Q: The target is heat shock protein 15, with this sequence: MASPESSSPAPIRADVWLWAARFFKTRSLAKQAIDGGKIDLNDGSCKPAKAVHVGDVFRISRGEERLEVEVLALSDKRGPASAAQALYRESEASIAARDAAKAQRKLVGAMAPPGRPDKQARRELRRLKDFM

The starting binder is a nanobody: QLQLVESGGGLVQPGGSLRLSCEASGFILGDRATYWYRQAPGKQRELVAFITSKGYTRYADSVKGRFTISRDNAKNTVYLQMNSLRPEDTAIYYCAKREITQFSFEKYWGKGTPVTVSS

A model of the two together, with the target as the first chain:
Amino acid sequence: MASPESSSPAPIRADVWLWAARFFKTRSLAKQAIDGGKIDLNDGSCKPAKAVHVGDVFRISRGEERLEVEVLALSDKRGPASAAQALYRESEASIAARDAAKAQRKLVGAMAPPGRPDKQARRELRRLKDFM
Amino acid sequence: QLQLVESGGGLVQPGGSLRLSCEASGFILGDRATYWYRQAPGKQRELVAFITSKGYTRYADSVKGRFTISRDNAKNTVYLQMNSLRPEDTAIYYCAKREITQFSFEKYWGKGTPVTVSS
């Protein structure tokens, strides 16, 4: 029977935790995001091997999304989405900012011309002419 | 308009105590993490402590056990209780918060409150 220790058995690396929490599909992508300056840990830069602790705050830039999450639990295993969501809590400000960005992108998209049907029709005609 | 105003700094002897306050206007502190930083002369600004929206707290190793961060939501104020002060705690102390926009993470600073620990 493994006894609980005053410290965690092994430190959980930032790249592993971000992958386990499903912010990135692979550890390599998580590592790339950290090395690319897309990840802030406790308002500072981090390295892929930086140890993560409960109560840490990550700020994550992922594509066009920006997230702020508080670490609730540690894991070195990537489980289903519900297990991953139990590892963190997204701040209300983060959720609100993402919702606002989504709404703005949807509004901008509604103002743009419809894309694919008109483009596909013109592309079909062009394709017949060009043989490319 | 968004403002963070620190107060409570001053001159204190080693071993003494001070309580810093950070009062917010234009937004609610309890909706986000609030940070205390400090900057000693000639040094880079460093994180001292923070408190999250849910009340979780973290401390720099150099202040653990001596400093306590807390929040009073009714007063929209975050506090830093500093006990057992040492000369190396001498710095300007800054309150900060982060905002998130669709384009960036923003950081807002207070004006700072100076703390001098000397005999």
């Amino acid at each position: 029977m493994a006894s609980p220790e005053s410290s965690s058995p092994a430190p959980i690396r930032a790249d592993v935790w971000l992958w386990a929490a499903r912010f990135f599909k692979t550890r390599s992508l998580a590592k790339q995001a950290i090395d690319g300056g897309k990840i802030d840990l406790n308002d500072g830069s981090c390295k892929p091997a930086k140890a993560v602790h409960v109560g840490d705050v990550f700020r994550i830039s992922r594509g066009e999304e920006r997230l702020e999450v508080e670490v609730l639990a540690l894991s070195d295993k990537r489980g289903p989405a519900s297990a991953a969501q139990a590892l963190y809590r997204e701040s209300e400000a983060s959720i609100a900012a993402r919702d606002a960005a989504k709404a703005q992108r949807k509004l901008v998209g509604a103002m743009a011309p419809p894309g694919r049907p008109d483009k596909q029709a013109r592309r079909e005609l062009r394709r017949l002419k060009d043989f490319m | 308009q968004l403002q963070l105003v620190e107060s409570g700094g001053g001159l204190v002897q080693p071993g003494g105590s001070l309580r810093l306050s950070c009062e917010a206007s234009g937004f609610i502190l309890g909706d986000r993490a609030t940070y205390w930083y400090r900057q000693a002369p000639g040094k880079q600004r460093e994180l001292v402590a923070f408190i999250t929206s849910k009340g979780y707290t973290r401390y720099a190793d150099s202040v653990k056990g001596r400093f306590t961060i807390s929040r009073d939501n009714a007063k929209n104020t975050v506090y830093l209780q500093m006990n057992s002060l040492r000369p190396e705690d001498t710095a300007i102390y800054y309150c900060a918060k982060r905002e998130i926009t669709q384009f960036s993470f923003e950081k807002y600073w207070g004006k700072g409150t100076p703390v001098t620990v000397s005999s």

Where do they meet?

A: The nanobody covers target strands bearing Val57 among the charged Asp56, Arg59, Arg66, Glu68 and Glu70. It also reaches the target's loop at Asn42 and Asp43 and its helix from Glu92 to Gln104. Numbering is sequential along each chain, with no antibody scheme. All structures and outcomes here come from computation rather than experiment.

Q: What does Tyr56Ser do in the binder's CDR2?

A: Predicted affinity rises, and this design becomes the current lead. Tyrosine lies against target Val54 and Gly55, whereas serine hydrogen-bonds to target Glu70. Elsewhere, binder Asp31 gains a backbone hydrogen bond with target Ala93, which binder Ile100 now touches too. A small hydroxyl side chain suits a nearby carboxylate, and losing the ring may let the binder settle closer to the helix.

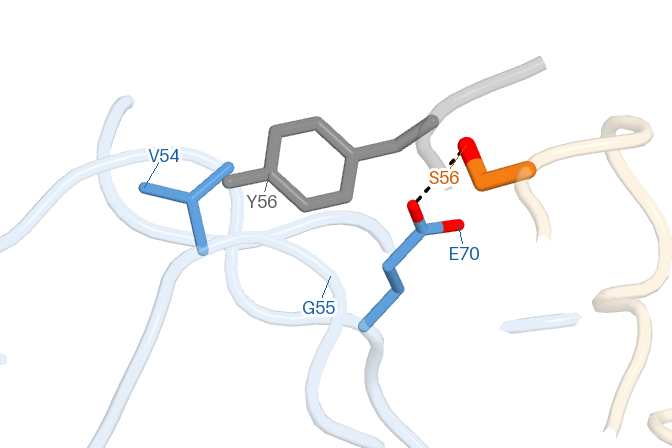
Tyr56Ser, with the old side chain in gray, the new one in orange, and target Val54, Gly55 and Glu70 in blue. Throughout, dashed lines are the polar contacts of just the one model drawn; the discussion ignores those that don't recur across predictions.

Q: What about Arg98Ser in CDR3?

A: It underperforms the current lead badly in silico. Arginine forms salt bridges with target Asp40 and Asp43 and rests against target Arg59 despite their like charges. Serine leaves the binder without a reliable pose, probably because a short, neutral side chain cannot replace those bridges. Arg98 stays.

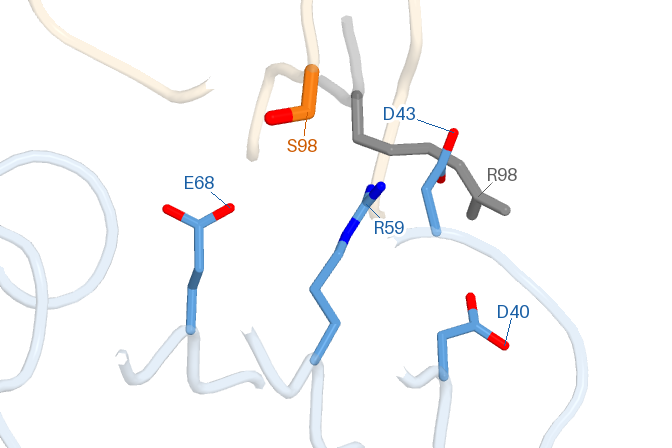
Arg98Ser near target Asp40, Asp43 and Arg59.

Q: And Lys54Leu in CDR2?

A: Predicted affinity rises sharply. Lysine has a salt bridge with target Glu92, but it also holds a positive charge beside target Arg89. Leucine fits against Arg89 and target Glu70 with no charge to repel. Binder Asp31 gains a backbone hydrogen bond with Glu92, while binder Arg98 loses its bridge to target Asp40. Less repulsion and better packing plausibly outweigh the lost bridges. The current lead now carries Leu54 and Ser56.

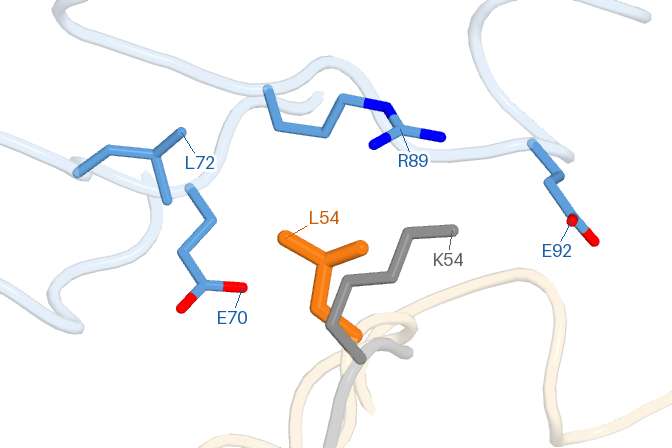
Lys54Leu beside target Glu70, Arg89 and Glu92.

Q: How does Arg58Leu fare, also in CDR2?

A: Predicted affinity falls steeply, so the edit is dropped. Arginine pairs with target Asp56 and touches target Met1. With leucine, the prediction settles on no dependable arrangement. The likely difference from position 54 is that the charge removed here faces an acid without a close like charge.

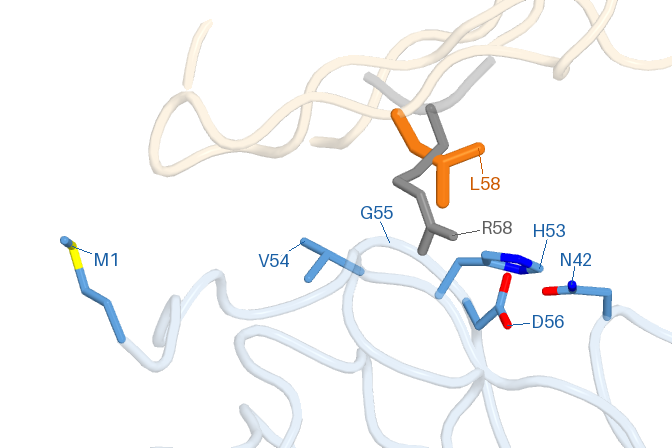
Arg58Leu with target Met1, His53 and Asp56.

Q: What happens with Thr52Phe in the same loop?

A: This design underperforms by a wide margin in silico. Threonine sits against target Val57 and Glu70 and hydrogen-bonds to the latter. Phenylalanine extends the packing to target Glu68 and Ser91 but cannot make that bond, and binder Asp31 loses its backbone bonds to target Glu92 and Ala93. The ring may wedge CDR1 away from the helix. Thr52 is kept.

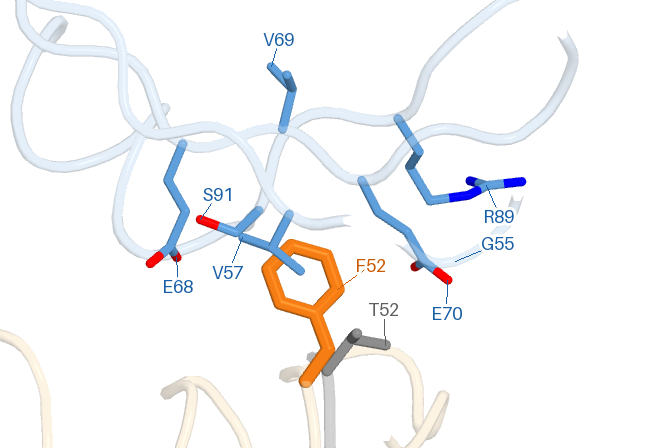
Thr52Phe among target Val57, Glu68, Glu70 and Ser91.

Q: What is the effect of Glu99Asp in CDR3?

A: Predicted affinity is essentially unchanged. Neither acid makes a lasting contact with the target, so shortening the side chain appears to cost and gain little. The current lead keeps Glu99.

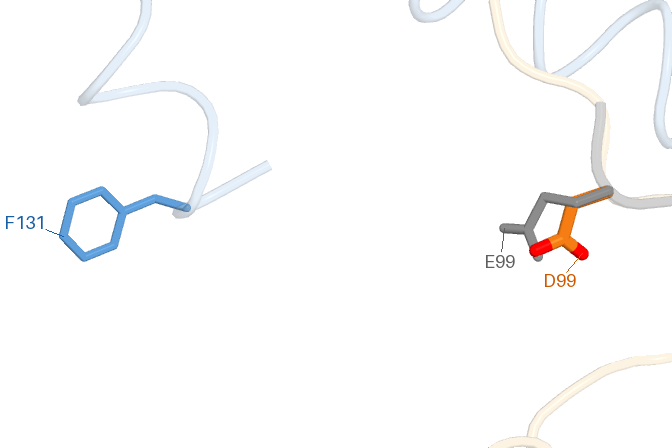
Glu99Asp shown with target Phe131.

Q: And Phe103Tyr, further along CDR3?

A: It performs about level with the current lead in silico and is not carried forward. Either ring only grazes target Arg66, and the added hydroxyl finds no evident partner.

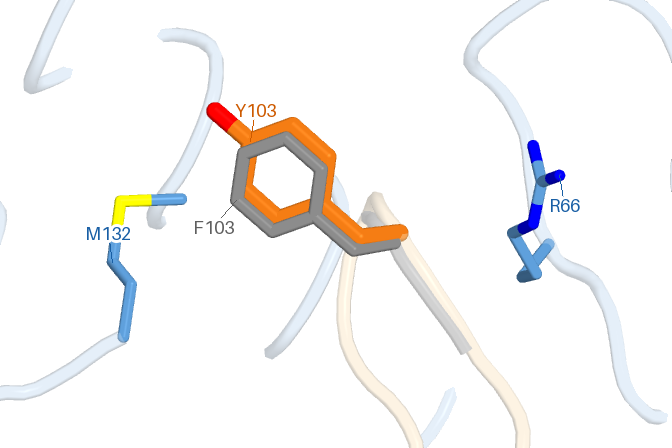
Phe103Tyr with target Arg66 and Met132.

Q: What does Ala33Lys do in CDR1?

A: There is a large fall in predicted affinity. Ala33 makes a backbone hydrogen bond to target Glu68, while the lysine design cannot be placed with confidence. Lysine might seem a natural partner for glutamate, but a close backbone contact may leave no room for a long side chain. Alanine stays.

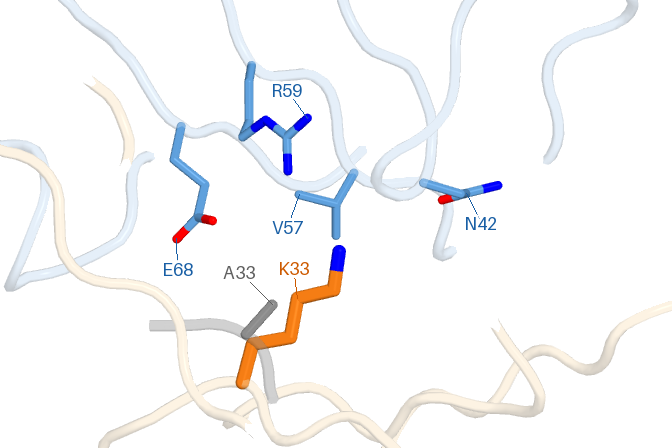
Ala33Lys near target Val57, Arg59 and Glu68.

Q: How about Arg58Gly in CDR2?

A: It underperforms heavily in silico and is set aside. Glycine has no side chain to reach target Asp56 or Met1 as arginine does, and no convincing pose emerges. Added backbone flexibility could contribute, but the missing salt bridge would explain both this result and that of leucine.

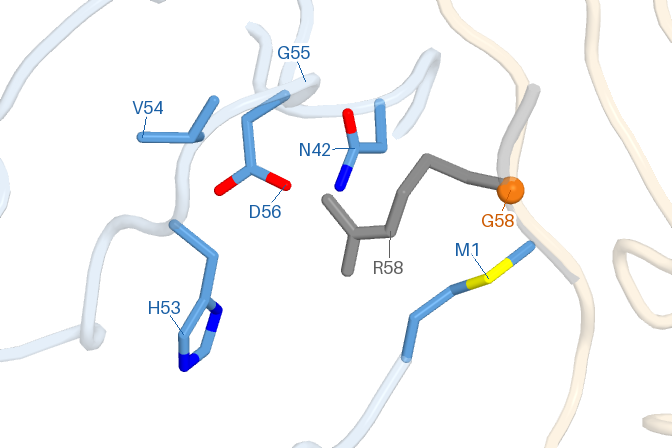
Arg58Gly laid onto the earlier design's pose, with target Met1, His53 and Asp56.

Q: What comes of Ile100Val in CDR3?

A: Predicted affinity falls a long way. Isoleucine spans target Arg66 and Glu68 on the strand and Ala93, Ser94 and Ala97 on the helix. Valine, one carbon smaller, no longer reaches Arg66 or Ala93. Backbone bonds from binder Asp31 to target Glu92 and from binder Ala33 to target Glu68 also disappear. Filling this space may therefore help seat CDR1, and Ile100 is retained.

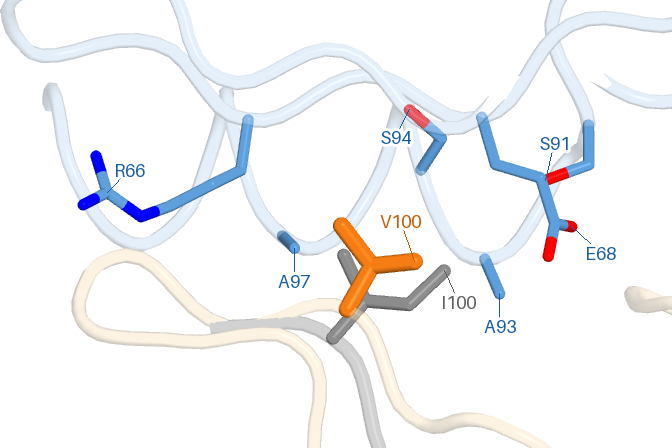
Ile100Val amid target Arg66, Glu68, Ala93, Ser94 and Ala97.

Q: And Tyr35Asn in CDR1?

A: Predicted affinity holds roughly steady. Tyrosine leans on target Asp43 and hydrogen-bonds to target Arg59. Asparagine instead hydrogen-bonds to Asp43, and binder Arg98 regains its bridge to target Asp40. This looks like an even exchange of polar contacts, and the current lead keeps tyrosine.

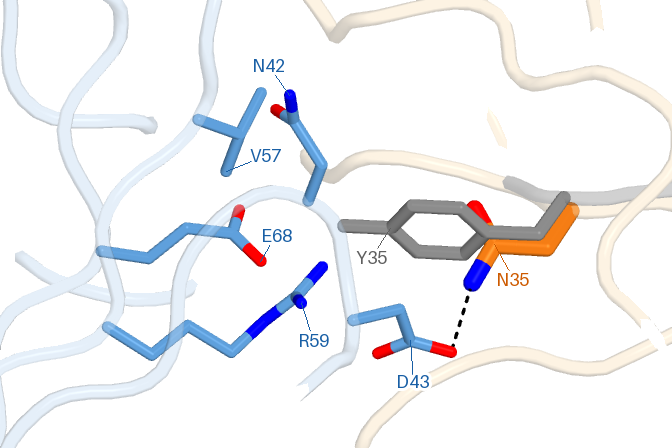
Tyr35Asn beside target Asn42, Asp43 and Arg59.

Q: What does Arg58Val do in CDR2?

A: The design falls far short of the current lead in silico. Valine cannot reproduce arginine's salt bridge to target Asp56, and the binder's placement becomes uncertain. Leucine, glycine and valine differ in size and shape yet fare alike, which points to a need for arginine's charge and reach. Arg58 remains.

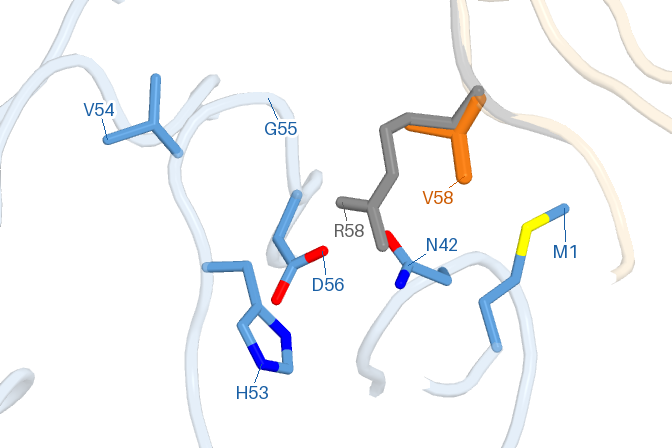
Arg58Val overlaid on the earlier design's pose, near target Met1, His53 and Asp56.

Q: How does Phe105Gly fare in CDR3?

A: Predicted affinity falls markedly, and phenylalanine stays. Its ring lies across target Arg59, Ile60, Arg66 and Leu67, whereas glycine only brushes the arginines. Binder Tyr35 also loses its hydrogen bond to Arg59, and binder Ile100 its contact with target Ala97. Binder Arg98 gains a bridge to target Asp40, and binder Lys107 presses against target Asp43, but these apparently cannot replace a broad ring covering the strands.

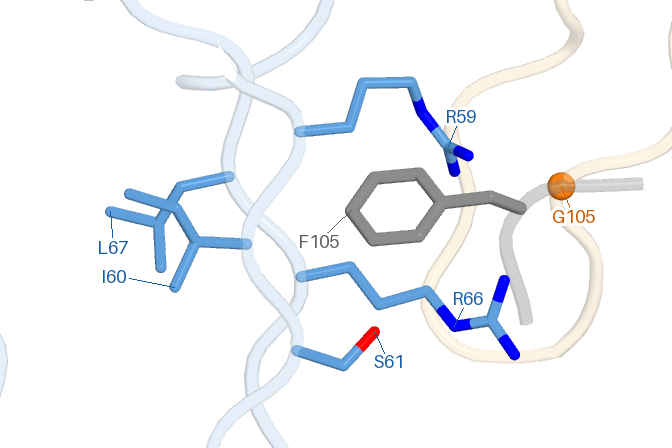
Phe105Gly with target Arg59, Ile60, Arg66 and Leu67.

Q: What about Tyr35Arg in CDR1?

A: In silico it underperforms severely and is not kept. Tyrosine's contacts with target Asp43 and Arg59 give way to a hydrogen bond with the backbone of target Asn42, and the binder adopts a different pose. Since asparagine is tolerated, losing the ring is unlikely to be the cause. A long, positive side chain near Arg59 is a more plausible one.

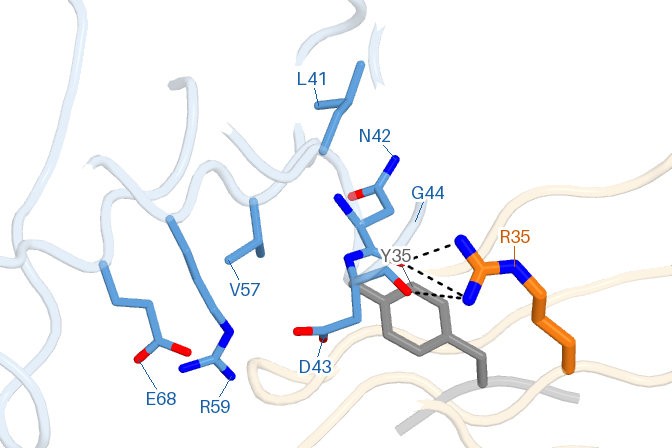
Tyr35Arg near target Asn42, Asp43 and Arg59.

Q: And Arg32Ser, also in CDR1?

A: This design outperforms the current lead in silico and replaces it. Arginine rests on target Ala93, while serine only skims target Glu68, Ser91 and Ala93, and binder Ile100 loses its contact with target Ala97. These contacts do not explain the gain. Removing a bulky, flexible side chain that makes no salt bridge to the target might help, but that is conjecture.

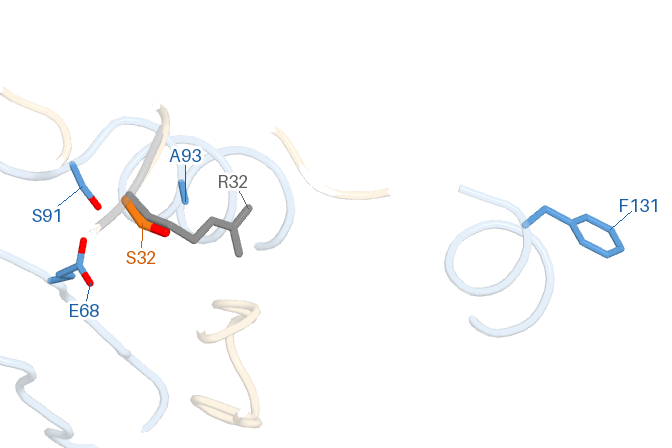
Arg32Ser with target Glu68, Ser91 and Ala93.

Q: Which design ranks highest overall?

A: The one combining Tyr56Ser, Lys54Leu and Arg32Ser. Its predicted affinity is far above that of the start, and its interface is modelled with confidence. Its sequence is: QLQLVESGGGLVQPGGSLRLSCEASGFILGDSATYWYRQAPGKQRELVAFITSLGSTRYADSVKGRFTISRDNAKNTVYLQMNSLRPEDTAIYYCAKREITQFSFEKYWGKGTPVTVSS

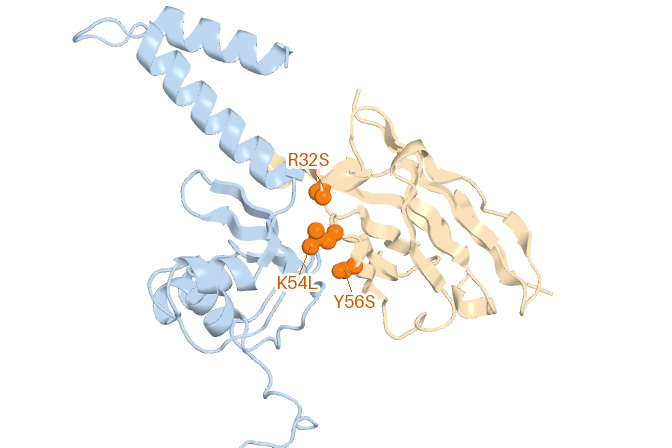
The whole final complex, with the target in pale blue, the binder in pale orange, and binder Ser32, Leu54 and Ser56 as orange spheres.

Q: What does this target want from a binder?

A: The predictions favor positive charge where it meets an acid, with binder Arg58 facing target Asp56 and binder Arg98 facing target Asp43. They also favor substantial hydrophobic side chains in CDR3, with Phe105 across the strands and Ile100 between strand and helix. Around target Glu70, they prefer small hydroxyl side chains at binder positions 52 and 56, and an uncharged leucine at 54 beside target Arg89. Small residues do best at binder positions 32 and 33, where CDR1 makes backbone hydrogen bonds to the target.

Binder positions 99 and 103 tolerate conservative edits, and 35 accepts tyrosine or asparagine. The predictions argue against a bulky ring at 52, positive charge at 33, 35 or 54, trimming 100 or 105, and giving up the arginines at 58 and 98.